The target is a HEAT repeat domain-containing protein from Actinomycetes, possibly a single domain of it: MANLLAWFPEYAPTSIPLLTSFVADEGTPAAAATGLVALGLLGEPSVVPSVRRYLDSPFDELRWASAFALTRLGVTDPGVTDALTAALAHPPARSEEMMFLGGDHLGLAAMALTRTPAATTPRAIDAMLAGLANRTDSEKYYLASELFTLVFPADACEVPRSFGGLSRMQQRVIRFVAEREPSVWPSTAMYALRQWNIPTLHADLRTYVGAGPREQ

The starting binder is a nanobody: QVQLQESGGGLVQPGGSLRLSCAASGRISILNYMSWFRQAPGKEREFVATAKLLSDTTFYADSVQGRFTVSRDNAKNTVYLQMNSLKPEDTAVYYCAIEQLDDGGELETYWGQGTQVTVSS

Folding the sequences together gives this model.
């Protein structure tokens, strides 16, 4: 079987008919989802109608993968954001096919959601936090990277010195992390926190949250 | 496995420029982060810059912000580090690294052998 990874570096029109047929003919939803991811990564807007039909699929894998692909293609309507938030809040089982691509459905869904106008809404943030809960470090690695770099952007003009200076959204994310077991985070997440004067050692993070505005 | 090959190091005068390249080969995940680190003699290895695949997000250490630019060529699995306005304190061995999940879903990090950058008059 041809490796779907061989098709990702080719943005040529020849890949699109093959991937479109693969998605339509593949009986395994997890395998078909990899084809939808690939169609989104190719970035050709002409595939939008072919991809959109899978938003209404009975299979969770096809709903989130089509939503990922549509977001990559510039489509961010409420049906897309609904599918992405659902995948983060109630993630489907990891599949061998998705792991073979080196993709993590939580990471891919978060990457797509953070590109939408709804990215910082309470619903989107809660969905990403739900995706972090009760996960191993490897299962949440990419999701954590997307969430932290969204919430703590590198290009902020003014960065507060304390927890109390953070926005309510930022406080919610940091409190969530501080109140749970220590985790190993990706380098990008760690550097996002450091640029915002947020401690990365977990014991210091708990002190940081407990210090609040009145302790500054 | 994954193999990383750095190139582009050398000797340059203060204020000069160099462009480093790091080509990755082997089993490359579609979700990966490629980073540059550096190590000066007698010091710990330190972070320089990171580029995320499939995201437009880059991060830089404070010491290089505004002078260095990281970029990627995804078709070649290659990351670049454009280093401008070089200073003597930038002298180090520069290492490329790639962070990705393996086929079993476990985090893996691979390192290159490094390329020497020397900034001196």
């Amino acid at each position: 079987m041809a490796n779907l990874l061989a098709w990702f570096p080719e943005y040529a029109p020849t890949s699109i008919p093959l991937l479109t047929s693969f998605v339509a003919d593949e009986g395994t939803p997890a395998a078909a989802a990899t084809g939808l991811v690939a169609l989104g990564l190719l970035g050709e807007p002409s595939v939008v109608p072919s991809v959109r039909r899978y938003l209404d699929s009975p299979f969770d894998e096809l709903r989130w993968a089509s939503a990922f692909a549509l977001t990559r293609l510039g489509v961010t309507d409420p049906g897309v954001t609904d599918a992405l938030t659902a995948a983060l809040a109630h993630p489907p089982a990891r599949s061998e096919e998705m792991m073979f691509l080196g993709g993590d459905h939580l990471g891919l869904a978060a990457m797509a959601l953070t590109r939408t106008p709804a990215a910082t809404t309470p619903r989107a943030i809660d969905a990403m936090l739900a995706g972090l809960a009760n996960r191993t470090d490897s299962e949440k690695y990419y999701l954590a990277s997307e969430l932290f770099t969204l919430v703590f952007p590198a290009d902020a003009c003014e960065v507060p010195r304390s927890f109390g200076g953070l926005s309510r959204m930022q406080q919610r994310v940091i409190r969530f992390v501080a109140e749970r077991e220590p985790s190993v985070w990706p380098s990008t997440a760690m550097y996002a926190l450091r640029q915002w004067n947020i401690p990365t050692l977990h014991a210091d993070l708990r002190t940081y949250v407990g210090a609040g505005p009145r302790e500054q | 496995q994954v193999q990383l090959q750095e190139s582009g190091g050398g000797l340059v005068q203060p204020g000069g420029s160099l462009r480093l390249s790091c080509a990755a080969s082997g089993r490359i995940s579609i979700l990966n982060y490629m980073s540059w680190f550096r190590q000066a003699p007698g010091k710990e290895r330190e972070f320089v810059a990171t580029a995320k695949l499939l995201s437009d997000t880059t991060f830089y250490a404070d010491s290089v912000q505004g002078r260095f630019t990281v970029s990627r060529d995804n078709a070649k699995n290659t990351v670049y580090l454009q280093m401008n306005s070089l200073k003597p304190e930038d002298t180090a061995v520069y290492y490329c690294a790639i962070e990705q999940l393996d086929d079993g879903g476990e985090l893996e990090t691979y390192w290159g052998q490094g390329t020497q950058v020397t900034v001196s008059s």

The site is mostly helical. It offers a nonpolar patch (L41, L108, M111), exposed tyrosines (Y141, Y142, Y191), polar side chains (S145, E146, T149, S187) and the arginines R72 and R115. All three binder CDRs and part of the framework meet it.

Every structure and outcome here comes from computation, and none from experiment. Numbering is sequential along each chain, without an antibody scheme. Changes are always to the binder, and each mutant is built on and compared with the incumbent, the best design so far.

## Mutant 1

What do I28->V and L31->W in CDR1 do together with K52->H in CDR2?

Result: They are predicted to weaken binding. W31 reaches the target's V37, L41 and F68 but gives up the leucine's packing and backbone hydrogen bond with target Y142. H52 hydrogen-bonds to target E146, yet lacks the lysine's salt bridge there and its bonds to S145 and T149. Position 28 makes no lasting contact either way. The added packing seems not to repay these losses.

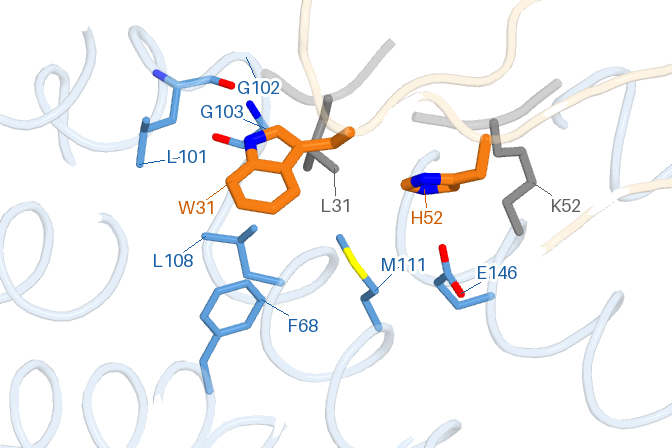
L31->W and K52->H near target F68, L108, M111 and E146, with old side chains gray, new ones orange and target residues blue. Here and below, any dashes link polar atoms that lie close in one sampled model; the text counts only contacts that most of the models share.

## Mutant 2

How does the binder fare with T50->M and L54->F in CDR2, plus E99->Q in CDR3?

Result: Predicted binding weakens sharply, and no reliable pose emerges. In the incumbent, T50 rests on target T188, L54 on target L41, and E99 hydrogen-bonds to target Y141 and S187. Added bulk or the lost charge could be responsible.

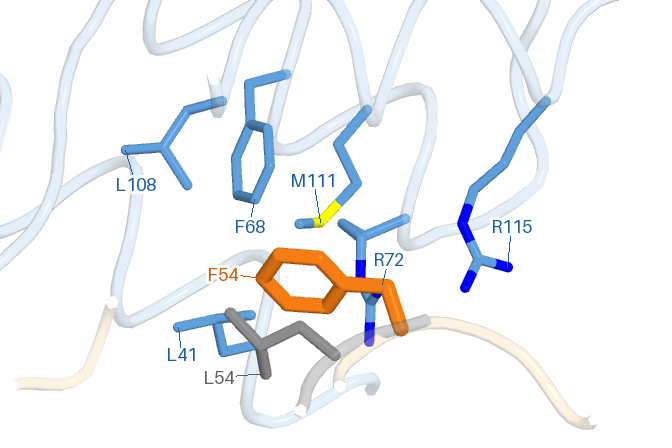
L54->F laid onto the incumbent's pose, near target L41, R72 and R115.

## Mutant 3

What happens when L54->E puts a charge in CDR2?

Result: Predicted binding is about the same. The leucine touches target L41 while its backbone hydrogen-bonds to target R72 and R115. Glutamate replaces these contacts with salt bridges to both arginines, apparently an even trade where nonpolar and charged surfaces meet.

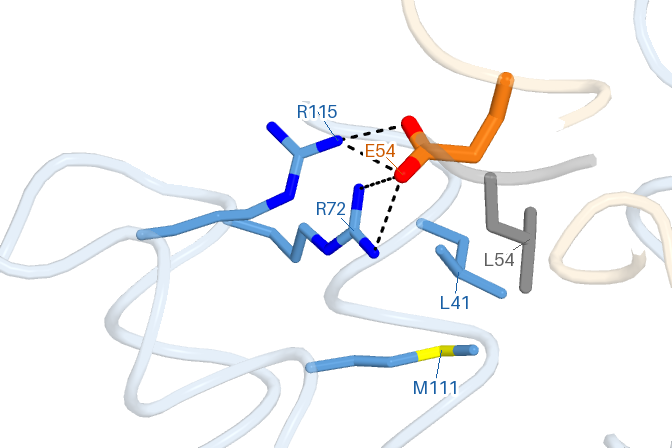
L54->E beside target L41, R72 and R115.

## Mutant 4

What is the effect of E99->T in CDR3?

Result: This single change is predicted to weaken binding greatly, leaving no dependable pose. Threonine is shorter and uncharged, so it probably cannot replace the carboxylate as a partner for the hydroxyls of target Y141 and S187.

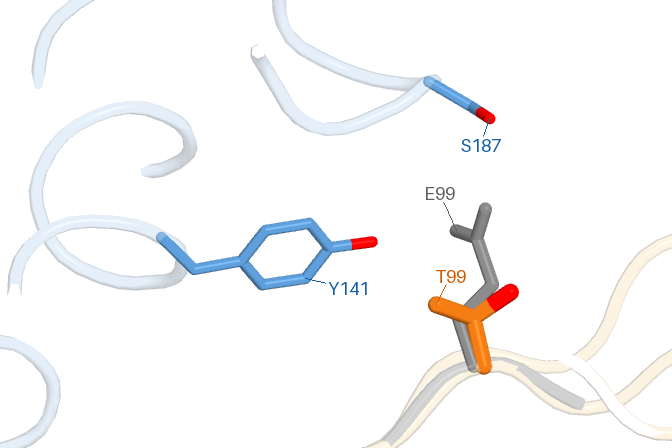
E99->T laid onto the incumbent's pose, beside target Y141 and S187.

## Mutant 5

How do I30->Y and Y33->R in CDR1 affect binding?

Result: The pair is predicted to weaken it. Y30 keeps the isoleucine's contact with target L101 and adds L41. R33 hydrogen-bonds to target S145 and T188 and stays against Y142, but loses the tyrosine's packing on Y141. A ring may suit this aromatic surface better than a flexible cation.

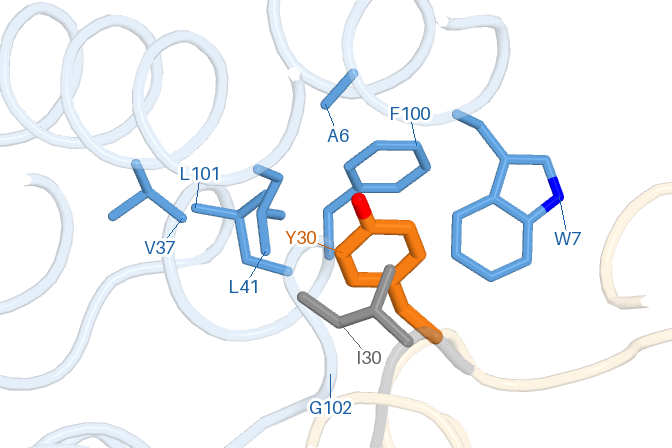
I30->Y near target W7, L41 and L101.

## Mutant 6

What does L107->F in CDR3 do?

Result: Predicted binding holds steady. Both side chains lie against target Y141, and the larger ring finds no additional partner.

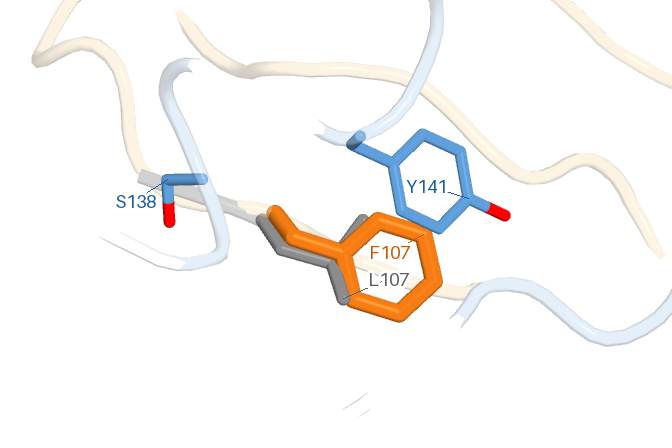
L107->F near target S138 and Y141.

## Mutant 7

What follows from N32->H in CDR1?

Result: No real change in binding is predicted. The asparagine only grazes target Y142, and the histidine has no persistent contact. Binder L101 gains packing on target Y141, while hydrogen bonds to target Y142, Y141 and S138 drop out. The contacts do not make clear why this balances.

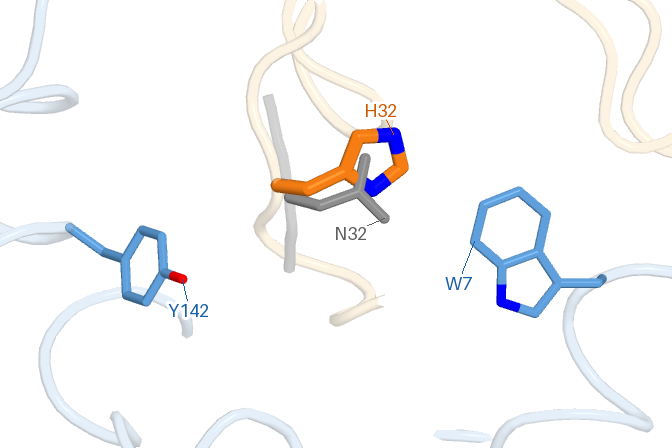
N32->H near target W7 and Y142.

## Mutant 8

What happens when Y33->R is paired with F59->W in CDR2?

Result: Much weaker binding is predicted, with no trustworthy pose. The incumbent's F59 fits against target T149, A154, T188 and A192, where tryptophan may be too large. Y33->R retains a pose in mutant 5, which casts suspicion on W59 or the combination.

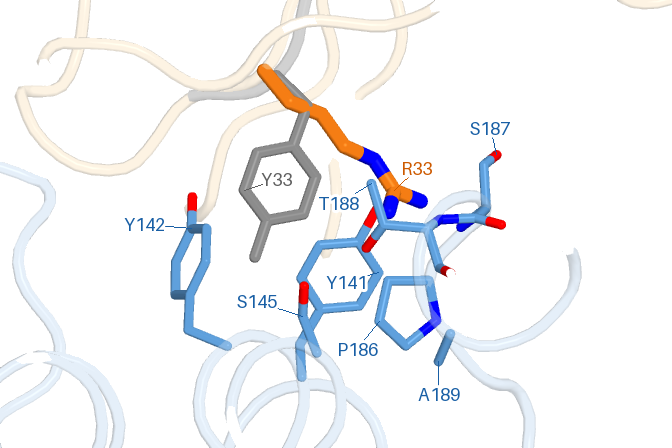
Y33->R laid onto the incumbent's pose, near target Y141, Y142, S145 and T188.

## Mutant 9

How do S29->Q in CDR1 and K52->Y in CDR2 compare with the incumbent?

Result: They are predicted to weaken binding. Position 29 just brushes the target loop around G102 in both designs. Y52 leans on target T188 and forfeits the lysine's bonds to S145, E146 and T149, the likelier cause.

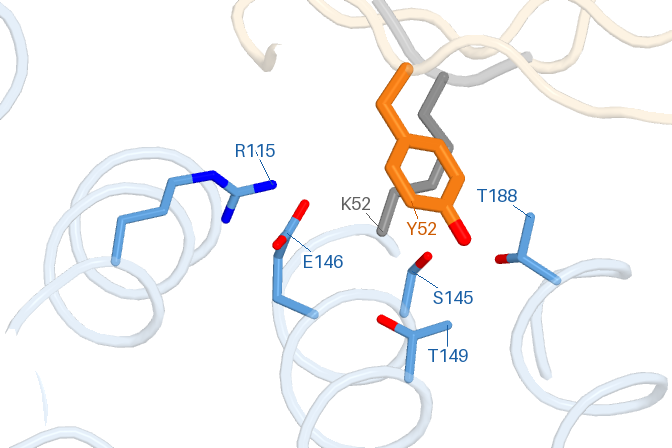
K52->Y near target S145, E146, T149 and T188.

## Mutant 10

What comes of I30->F and Y33->K in CDR1 with D103->W in CDR3?

Result: The prediction is a severe weakening of binding, without a credible pose. In the incumbent, I30 touches target L101 and D103 hardly reaches target M99. Removing the Y33 ring from target Y141 and Y142 is a plausible cause, though either new aromatic could contribute.

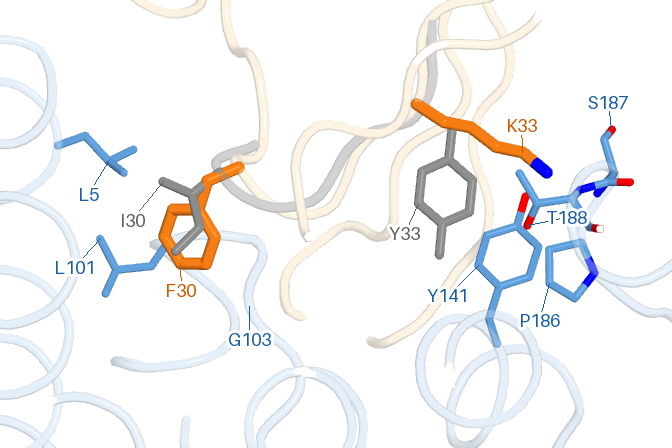
I30->F and Y33->K laid onto the incumbent's pose, near target L101, Y141 and T188.

## Mutant 11

What do K52->T in CDR2 and L101->W in CDR3 do?

Result: Binding is predicted to weaken. W101 extends the leucine's packing on target S138 and Y142 to D137 and Y141, although binder G105 loses its backbone bond to S138. The short T52 makes no stable contact. As in mutants 1 and 9, the lost lysine is a likely reason.

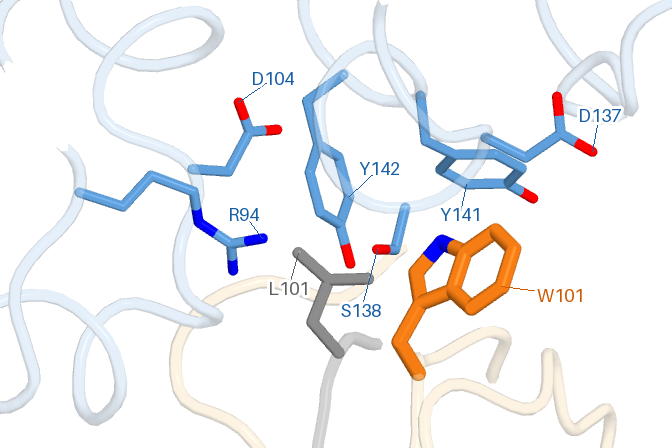
L101->W near target D137, S138, Y141 and Y142.

## Mutant 12

How does the binder respond to N32->M, T57->S and E99->N, one in each CDR?

Result: The set is predicted to weaken binding drastically, and the pose is unresolved. N32 and T57 contribute little contact in the incumbent. Asparagine at 99 is shorter than glutamate and neutral, so it may miss target Y141 and S187, consistent with mutant 4.

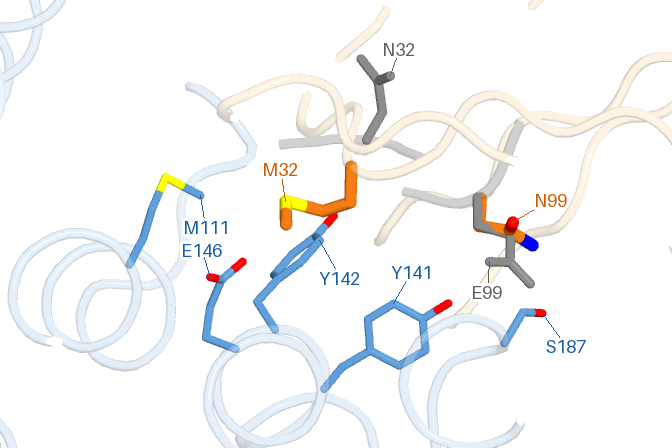
E99->N and N32->M laid onto the incumbent's pose, near target Y141, Y142 and S187.

## Mutant 13

What is the effect of S29->N and L31->V in CDR1 with L101->I in CDR3?

Result: Predicted binding is essentially unchanged. V31 loses target G102 but keeps L108, M111 and Y142. I101 keeps target S138 and Y142 and adds G102, while N29 stays peripheral. Similar branched side chains appear to do the same work.

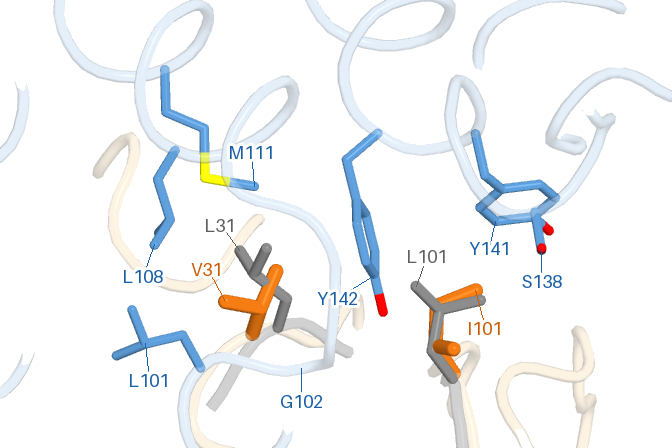
L31->V and L101->I near target L108, M111, S138 and Y142.

## Mutant 14

What does S29->F in CDR1 do alone?

Result: It leaves predicted binding about level. The ring settles on target G102, which the serine only skims, and binder D56 gains a salt bridge to target R115. These exposed contacts seem to be worth little.

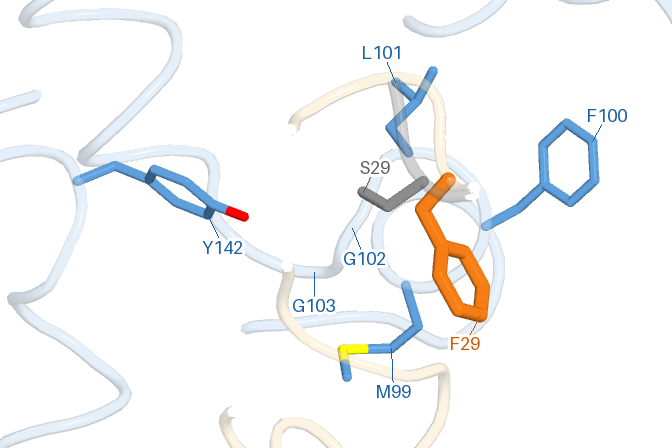
S29->F beside the target loop from M99 to G103.

## Mutant 15

What happens with S29->H in CDR1 and L107->P in CDR3?

Result: The pair is predicted to strengthen binding and becomes the incumbent. H29 lies on target G102, and P107 keeps the leucine's contact with target Y141 while adding V184. Binder E99 loses its bond to Y141 but packs against target S187. Since similar G102 contact does little in mutant 14, proline may be helping, perhaps by stiffening CDR3, but neither change is tested alone.

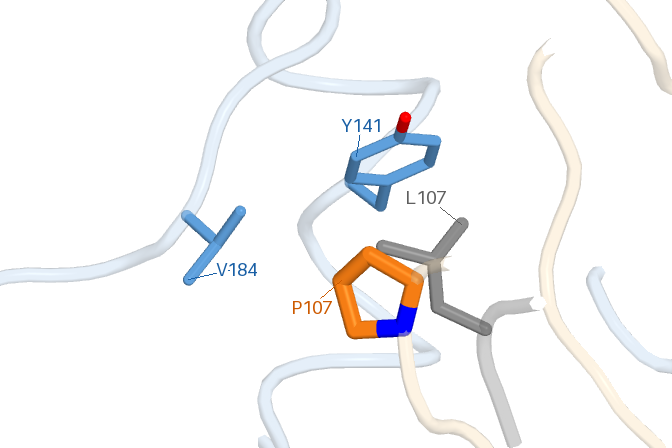
L107->P beside target Y141 and V184.

## Mutant 16

How does L31->G in CDR1 affect the new incumbent?

Result: It is predicted to weaken binding. The backbone hydrogen bond to target Y142 survives, but packing from this position on target L108 and Y142 disappears. With valine tolerated in mutant 13, the patch appears to need a nonpolar side chain.

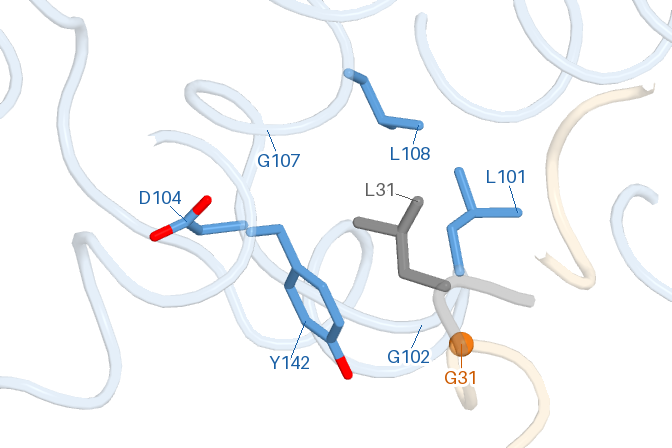
L31->G near target L108 and Y142.

## Mutant 17

What do L53->W in CDR2 and G104->D and G105->R in CDR3 do together?

Result: Stronger binding is predicted, and all three carry forward. Where L53 has no steady partner, W53 reaches target W7 and L41. G105 scarcely meets target S138, whereas R105 packs on target G102 and hydrogen-bonds to its backbone, despite lying near the like-charged target R94. Binder position 104 stays out of regular contact. The longer reach at 53 and 105 probably helps, though their shares are unknown.

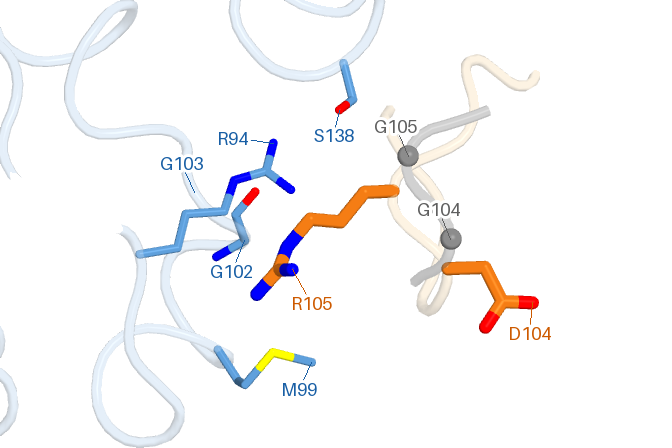
G105->R and G104->D near target R94, G102 and S138.

## Mutant 18

What follows from N32->G in CDR1?

Result: This change is predicted to strengthen binding and is kept. Position 32 only grazes target Y142 before and after, but the pose shifts. H29 gains a hydrogen bond to target D104 and packing on Y142, and L31 reaches target G107. L31 and Y33 lose hydrogen bonds to target Y142 and S145, respectively, and Y33 moves off Y142. Glycine's backbone freedom may let CDR1 settle differently.

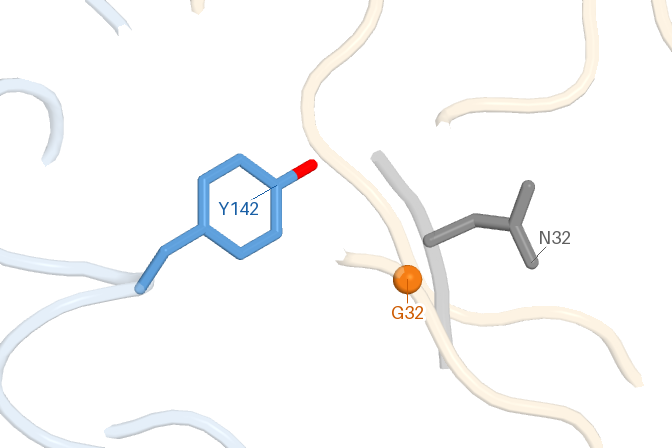
N32->G near target Y142.

## The final design

Mutant 18 is the best overall, with a confidently modelled interface and much stronger predicted binding than the start. It carries S29->H, N32->G, L53->W, G104->D, G105->R and L107->P.

Its sequence is: QVQLQESGGGLVQPGGSLRLSCAASGRIHILGYMSWFRQAPGKEREFVATAKWLSDTTFYADSVQGRFTVSRDNAKNTVYLQMNSLKPEDTAVYYCAIEQLDDDREPETYWGQGTQVTVSS

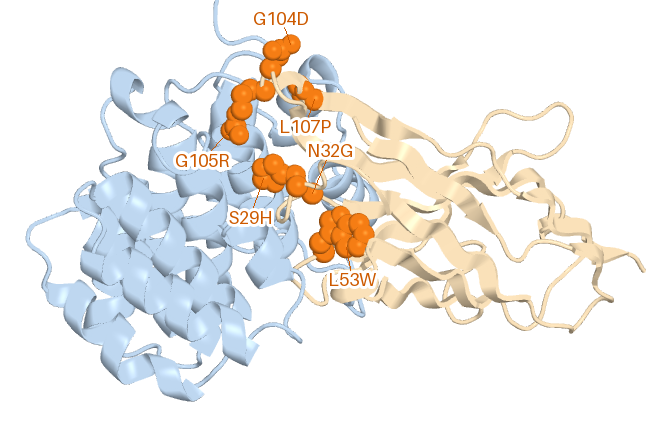
The final complex, with the target pale blue, the binder pale orange and side chains that differ from the start as orange spheres.

## What this target wants

The predictions favor two polar anchors on the binder: glutamate at 99 for target Y141 and S187, and lysine at 52 for target S145, E146 and T149. Around them they favor branched nonpolar side chains at 31, against target L108, M111 and Y142, and at 101, against target S138 and Y142. Binder Y33, ending up on target P186 to T188, and F59, near target A192, are best kept. Position 54 accepts leucine or glutamate.

Predicted gains come from glycine at 32 and from two groups of changes: H29 with P107, and W53 with binder D104 and R105.

The predictions argue against replacing E99 or stripping the side chain from 31. Replacing K52, putting a cation at 33 and enlarging 59 also fare poorly, though only tested alongside other changes. Extra aromatic bulk alone at 29 or 107 brings no predicted benefit.